Side-chain edits to a nanobody modelled against an Oribacterium phosphopantetheine attachment site

The target, a phosphopantetheine attachment site from an unclassified Oribacterium, had the sequence: MEELIEILKDIDPDVDYETCDTLVEDGVLTSFEMVMLVTDINQRMGVSIAPEDILPENFSSAKKIYELIQKSRGE

The starting nanobody had the sequence: EVQLVESGGGLVQAGGSLRLSCAASGSISNILMEGWYRQAPGKQRVVVASILNDGRIYYSNSVKGRFTISRDNAKNTVYLQMNSLKPEDTAVYYCWLIDENFNTYWGQGTQVTVSS

Backbone model:
């Protein structure tokens, strides 16, 4: 979780990722930033997020993004 | 709607090389990311390499240093150059593409077999 928050802060350091659940709606994550985020997560955390899971509803909060990371690890 | 056509697979000896191609056609919206994944029999799909529309590239640790992904924007074609192939690289390789509306497309796959 801490490593994910560090990656998210590289995108926007002024967001409270512990409480924000509107990352996509607020424009914190645009379409491009979502795929860039997945790429950074795969690289830095050694996981393989499935391309079909890259959807706005999965990226609305750090918690939901972390759930994708756990899914990619075999749950 | 987008169609992906893979080519370049086949049988190769360990230590050899293959170059895969993935040509995209159809009504292509702005592309966010393209890449390759592979699936060996009885195993989960693994993303092998990705290339973002700004040119950033990801490789899985298992292929880093051996595989190279590239894109020819004029041809809407993505390539995977695979060098120093090992038997464990044997799998069906699929290209995939995500557009700006998060539509995900992939092809039918191309078999890569590496013999010892």
């Amino acid at each position: 979780m801490e490593e994910l928050i560090e990656i998210l802060k590289d995108i926007d350091p002024d967001v409270d990722y512990e409480t924000c659940d509107t990352l996509v709606e607020d424009g914190v994550l645009t379409s491009f930033e979502m795929v860039m985020l997945v790429t950074d997560i795969n690289q830095r955390m050694g996981v393989s997020i499935a391309p079909e899971d890259i959807l706005p509803e999965n990226f609305s909060s750090a918690k939901k993004i972390y759930e994708l990371i756990q899914k990619s690890r075999g749950e | 709607e987008v169609q992906l056509v893979e080519s370049g697979g086949g049988l190769v000896q360990a230590g050899g090389s293959l170059r895969l191609s993935c040509a995209a056609s159809g009504s292509i919206s702005n592309i966010l990311m393209e890449g390759w994944y592979r699936q060996a029999p009885g195993k989960q799909r693994v993303v092998v390499a990705s290339i973002l529309n700004d040119g950033r590239i990801y490789y899985s640790n298992s292929v880093k240093g051996r595989f190279t992904i590239s894109r020819d924007n004029a041809k809407n074609t993505v390539y995977l150059q695979m060098n120093s192939l090992k038997p464990e690289d044997t799998a069906v390789y699929y290209c995939w593409l995500i557009d700006e509306n998060f539509n995900t497309y992939w092809g039918q796959g191309t078999q890569v077999t590496v013999s010892s």

The site comprised a largely hydrophobic helical stretch of the target, from Ser31 to Gln43, and the loops and short helical turns from Ser48 to Pro56. Residues were numbered sequentially along each chain, not by an antibody scheme. The structures and binding effects described here, however plausible, were computed and not measured. Each candidate was made from, and compared with, the best design so far, called the baseline.

The first candidate combined L52M and Y58N in CDR2, and predicted binding was much weaker. Binder Leu52 had rested against target Phe32, Val35, Met36 and Thr39, and binder Tyr58 against target Thr39, Asn42 and Gln43. The candidate could not be placed reliably, leaving its new contacts unknown.

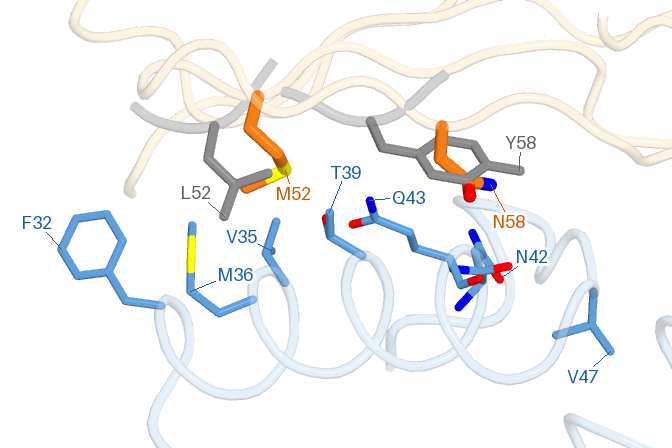
L52M and Y58N beside target Phe32, Val35, Met36, Thr39, Asn42 and Gln43, with old side chains gray, new ones orange and target residues blue. Here and below, any dashes link polar atoms that lie close in one sampled model; the description keeps to bonds found in a majority of the models.

With R56K, Y58F and F102M, predicted affinity decreased sharply. Besides altering Tyr58, these edits replaced binder Arg56, which lay on target Met36, and CDR3 Phe102, whose ring met target Ser31, Met34, Ile54 and Pro56. No dependable pose emerged, and the three effects could not be separated.

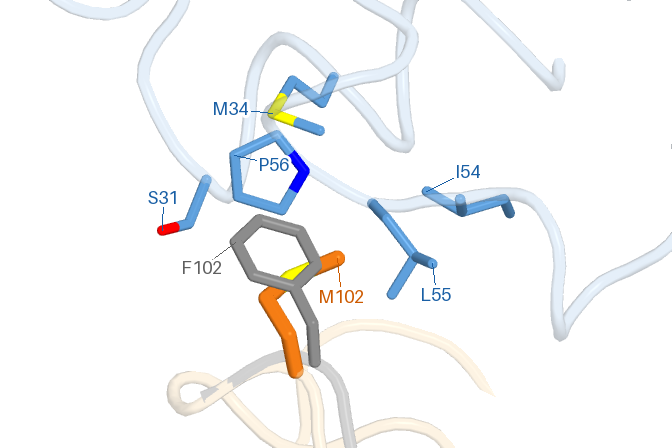
F102M, laid onto the earlier design's pose, with target Ser31, Met34, Ile54, Leu55 and Pro56.

I98L and T104S in CDR3 made computed binding go up, and both entered the baseline. Binder Leu98 kept target Ile54 but gave up Pro51, which binder Ser104 still touched. In the framework, Tyr37 gained a hydrogen bond to the target Ile49 backbone, Val46 met target Ser48, and a Trp106 hydrogen bond replaced the Arg45 salt bridge to target Glu52. The edits may have let the framework settle differently.

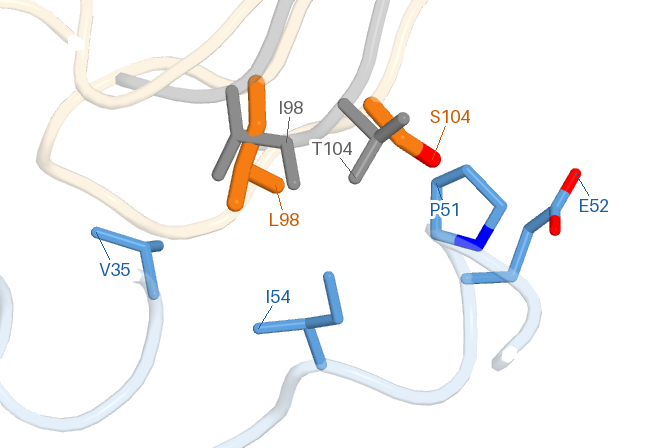
I98L and T104S with target Val35, Pro51, Glu52 and Ile54.

D54N with N103E left predicted binding about the same, and neither was kept. Binder Asn54 lay against target Phe32 as the similarly shaped aspartate had, while binder position 103 made no lasting contact in either form.

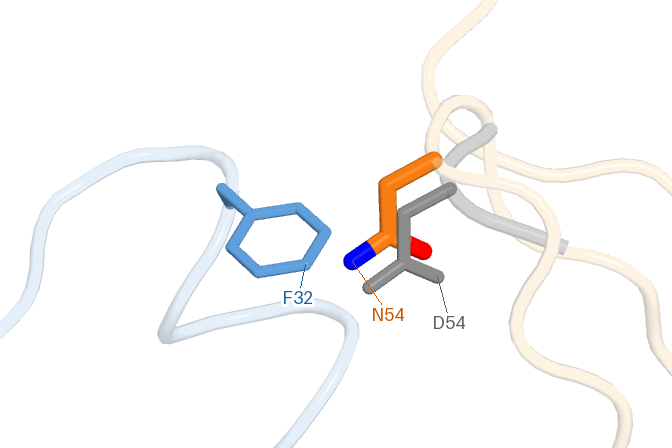
D54N with target Phe32.

For N53W alone, predicted binding was weaker. Binder Asn53, in CDR2, had touched target Phe32. Although an indole can suit such a hydrophobic neighbour, the model found no reliable arrangement, suggesting that this baseline did not readily accommodate it.

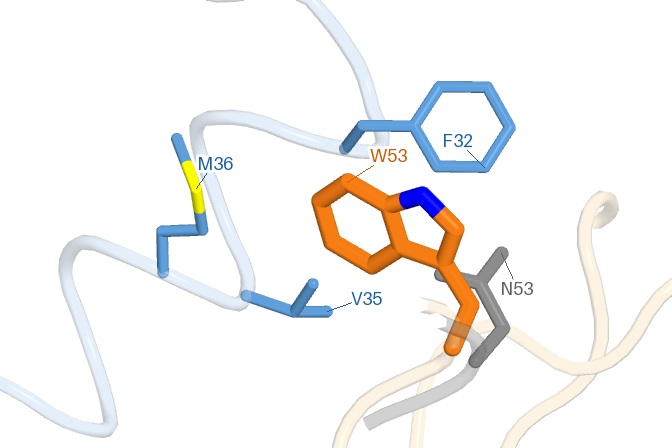
N53W with target Phe32, Val35 and Met36.

The pair L32F and F102D sent computed binding far down, with no trustworthy pose. CDR1 Leu32 had contacted target Ser31 and Val35. Enlarging it may have crowded the helix, and a carboxylate was probably a poor substitute for binder Phe102 on a mostly nonpolar patch.

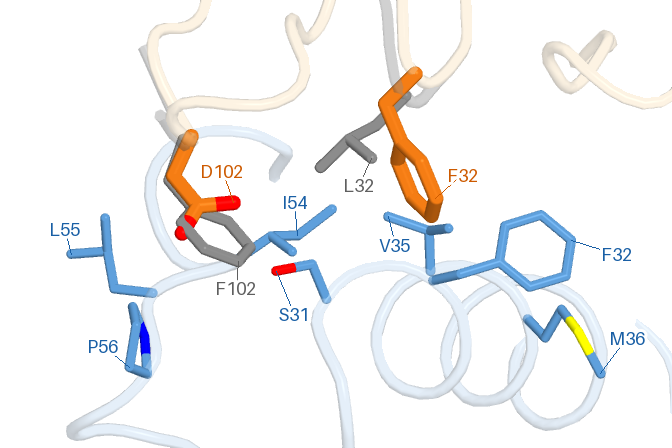
L32F and F102D, laid onto the earlier design's pose, with target Ser31, Phe32, Val35, Ile54 and Pro56.

After L52N, Y58S and S104P, predicted affinity decreased greatly, and the binder's position was uncertain. Binder Leu52 had covered target Phe32, Val35 and Met36, while Tyr58 and Ser104 had touched target Thr39 and Pro51, respectively. A polar amide facing the hydrophobic helix, or a proline constraining CDR3, could have contributed.

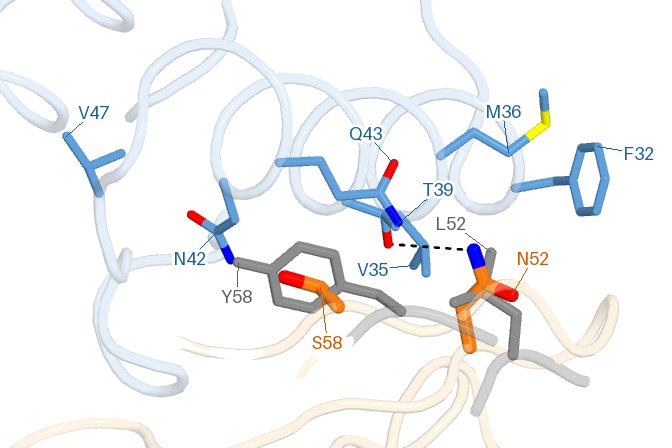
L52N and Y58S with target Phe32, Val35, Met36, Thr39, Asn42 and Gln43.

The next candidate carried M33Y, N53W and W96F; predicted binding was stronger, and it became the baseline. Binder Tyr33 retained target Val35 and Thr39, Trp53 retained target Phe32, and the smaller Phe96 reached target Glu52 as well as Pro51. Binder Leu32 gained target Phe32 as Leu52 and Asp54 left it, Phe102 gained target Leu55, and the Tyr37 hydrogen bond disappeared. Since N53W alone had been unfavorable, its effect appeared to depend on the accompanying edits.

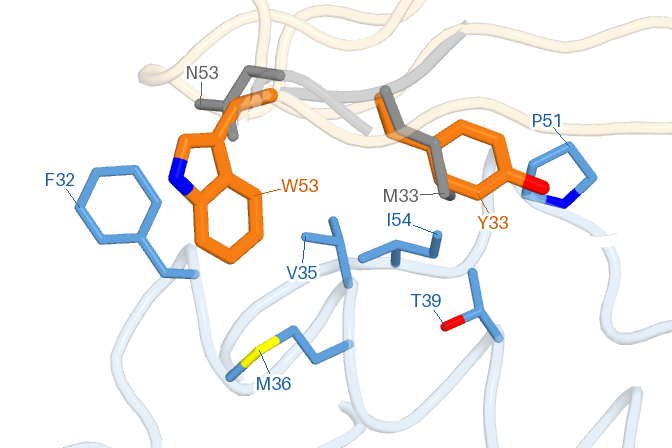
M33Y and N53W with target Phe32, Val35, Met36 and Thr39.

Computed binding went down steeply with L32T, Y33A and L52F, and no pose was well defined. The three original binder residues had together covered target Phe32, Val35, Met36 and Thr39. Shrinking two and enlarging the third plausibly spoiled the fit to this helix.

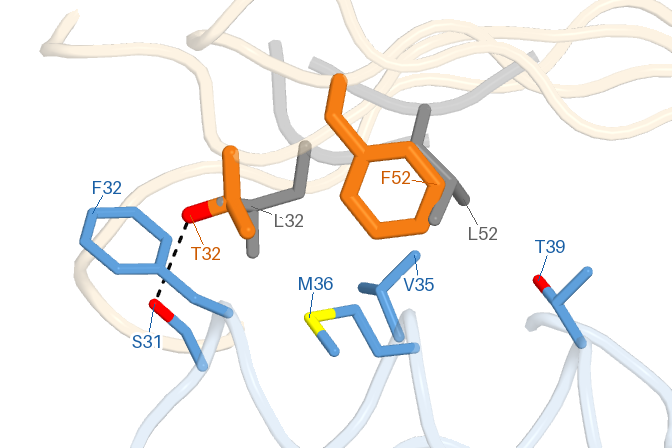
L32T and L52F with target Ser31, Phe32, Val35, Met36 and Thr39.

With the single CDR3 edit D99L, predicted affinity increased, and it was carried forward. Neither residue made steady contact with the target, but neighbouring binder Glu100 now lay against target Phe32. The benefit was presumably indirect, perhaps through loop shape or removal of a negative charge near an acidic target.

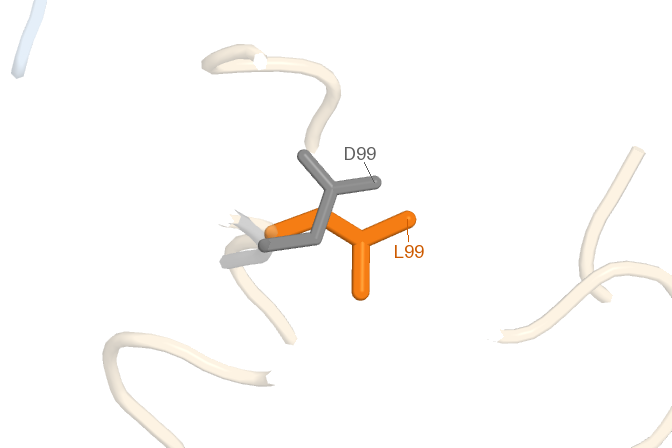
D99L, with no target residue near enough to be drawn.

Y58T left computed binding essentially unchanged and was not adopted. Binder Tyr58 had hydrogen-bonded to the target Asn42 backbone and leaned on Asn42 and Gln43; threonine touched only Gln43. The ring and its hydrogen bond thus seemed dispensable.

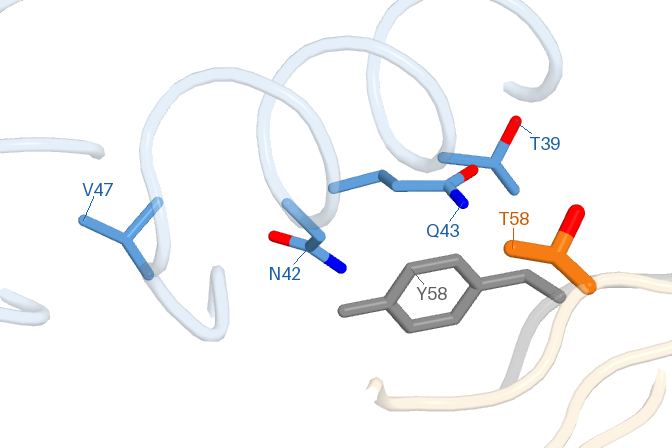
Y58T with target Thr39, Asn42 and Gln43.

Combining W53Y, Y58S and F96M made predicted binding far weaker. Binder Tyr53 still met target Phe32, Ser58 hydrogen-bonded to target Gln43, and Met96 kept target Pro51 but not Glu52. Despite new framework contacts, binder Arg56, Glu100 and Phe102 lost target Met36, Phe32 and Leu55, respectively. The new polar bonds apparently did not compensate for the lost packing.

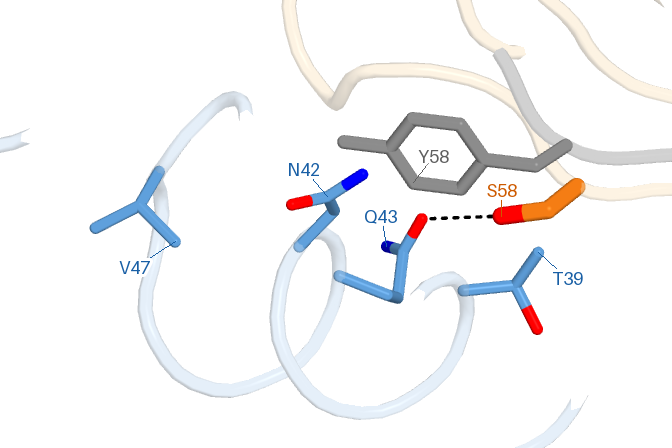
Y58S with target Thr39, Asn42 and Gln43.

F102Q alone caused predicted affinity to decrease. Binder Phe102 had spanned target Ser31, Met34, Leu55 and Pro56, whereas glutamine reached only Pro56. This patch seemed to need a broad hydrophobic side chain.

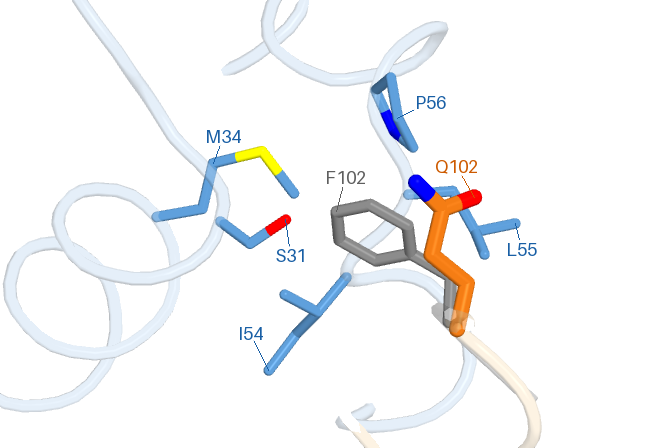
F102Q with target Ser31, Met34, Leu55 and Pro56.

On introducing D54N and Y59P in CDR2, computed binding went up, and both were retained. Binder position 54 had no persistent contact before or after, Pro59 only grazed target Gln43, and binder Arg56 left target Met36. The contacts did not explain the gain.

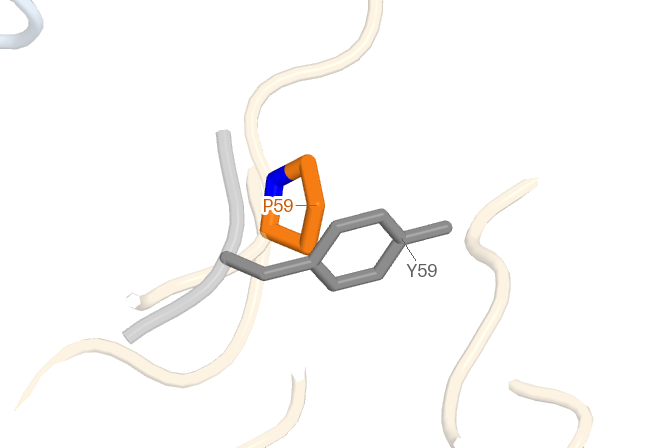
Y59P, with no target residue near enough to be drawn.

For W53N, I57T and L98I, predicted binding was much weaker. Binder Trp53 had by now covered target Phe32, Val35 and Met36, but asparagine met only Phe32. Binder position 57 stayed clear of the target, and Ile98 regained target Pro51. Binder Tyr33 and Tyr37 gained contacts while Leu32, Val46 and Phe96 lost some. Reduced coverage of the helix was one likely cause.

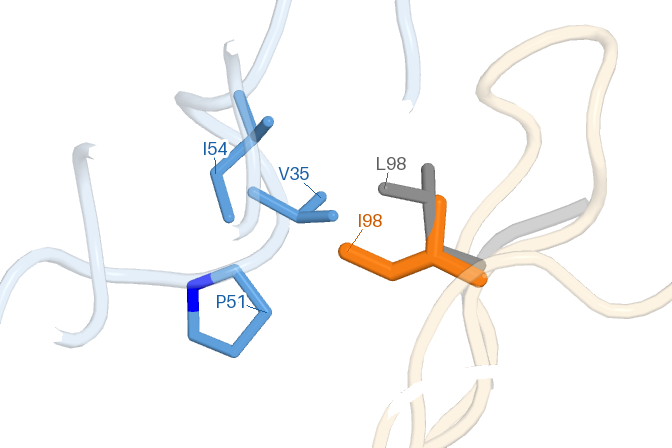
L98I with target Val35, Pro51 and Ile54.

Y58T, tried on the newer baseline, produced no appreciable change in predicted affinity and was set aside. Binder position 58 traded target Thr39 for Gln43, binder Val47 gained packing against target Asn42 and Ser48, and binder Arg56 formed a salt bridge with target Asp40. These additions may simply have offset the lost ring.

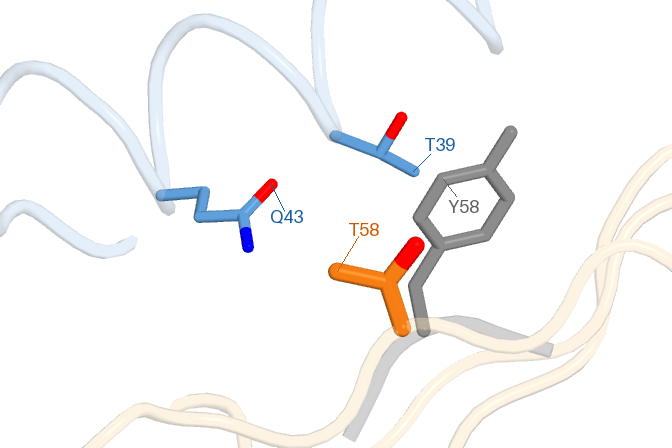
Y58T with target Thr39 and Gln43.

A candidate with W53N, F96W and E100F saw computed binding go far down. Binder Asn53 scarcely reached target Phe32, Trp96 exchanged target Glu52 for Ile54, and Phe100 left target Phe32 and merely brushed Ser31. Binder Leu52 and Asn54 picked up target Phe32, but Leu52 lost Met36, so the helix again seemed less well covered.

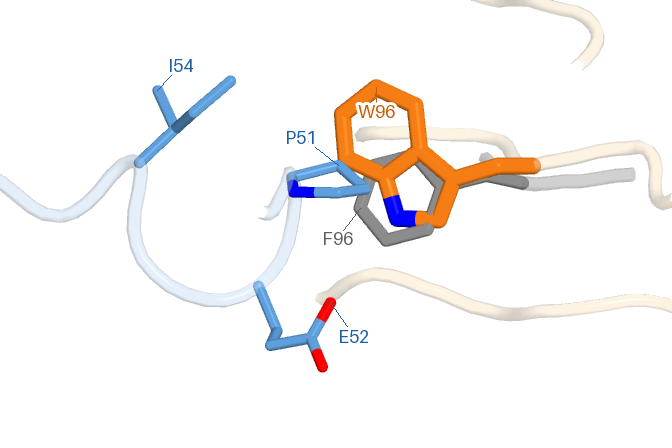
F96W with target Pro51, Glu52 and Ile54.

Predicted affinity decreased markedly with W53D, F96W and S104T. Binder Asp53 made only glancing contact with target Phe32, Trp96 lost target Glu52, and Phe102 lost target Leu55. Binder Thr104 gained packing and a hydrogen bond to the target Pro51 backbone, and Tyr33 and Tyr37 added contacts. These probably could not offset a small, charged residue facing the hydrophobic helix.

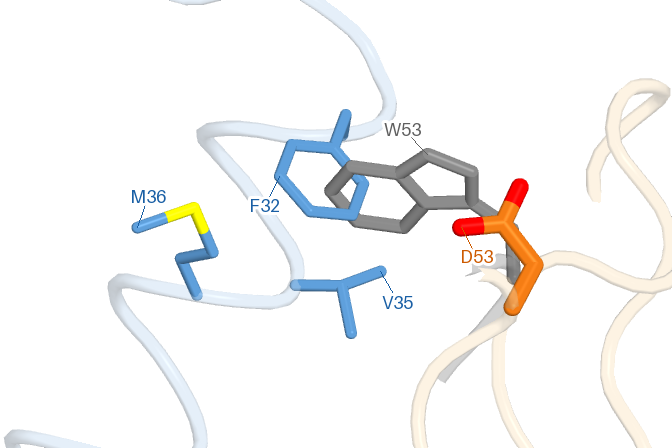
W53D with target Phe32, Val35 and Met36.

With S50V, F96Y and S104D, predicted binding was far weaker. Binder position 50 remained marginal to target Thr39. Binder Tyr96 hydrogen-bonded to the target Pro51 backbone but lost Glu52, and binder Phe102 lost target Leu55. Binder Asp104 skirted target Pro51 and Glu52, where like charges may have repelled.

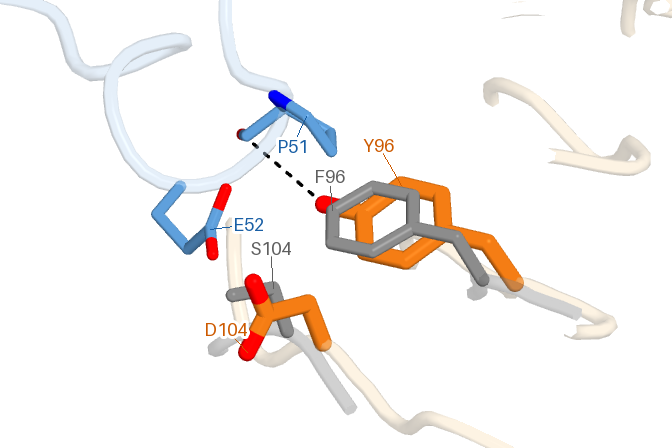
F96Y and S104D with target Pro51 and Glu52.

The best design overall carried M33Y, N53W, D54N, Y59P, W96F, I98L, D99L and T104S. Its predicted binding was far stronger than that of the starting nanobody, and its interface was modelled with confidence. Its sequence was: EVQLVESGGGLVQAGGSLRLSCAASGSISNILYEGWYRQAPGKQRVVVASILWNGRIYPSNSVKGRFTISRDNAKNTVYLQMNSLKPEDTAVYYCFLLLENFNSYWGQGTQVTVSS

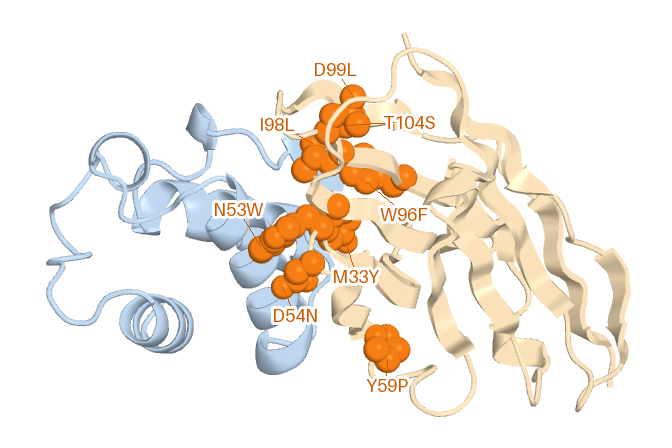
The final complex, with the target pale blue, the binder pale orange and side chains that differ from the start as orange spheres.

The predictions favored hydrophobic coverage of target Phe32, Val35 and Met36 by binder Leu32, Tyr33, Leu52 and Trp53, although the tryptophan was favorable only in combination. They also favored an aromatic ring at binder position 102, across target Ser31, Met34, Leu55 and Pro56, where a single edit gave the most direct evidence. Binder Phe96 on target Pro51 and Glu52, and Leu98 on target Ile54, completed the preferred packing, though neither was tested alone. The framework contributed through Tyr37, Val46, Trp106 and a backbone hydrogen bond from Val47 to target Ser48. Away from the contact surface, leucine was preferred to aspartate at binder position 99, while position 58 accepted tyrosine or threonine.

The predictions argued against glutamine at binder position 102 and, less directly, against small polar or acidic replacements for Leu52, Trp53 or Phe102, departures from Phe96, and an acid near target Glu52. Extra hydrogen bonds did not rescue predicted binding when hydrophobic coverage was lost.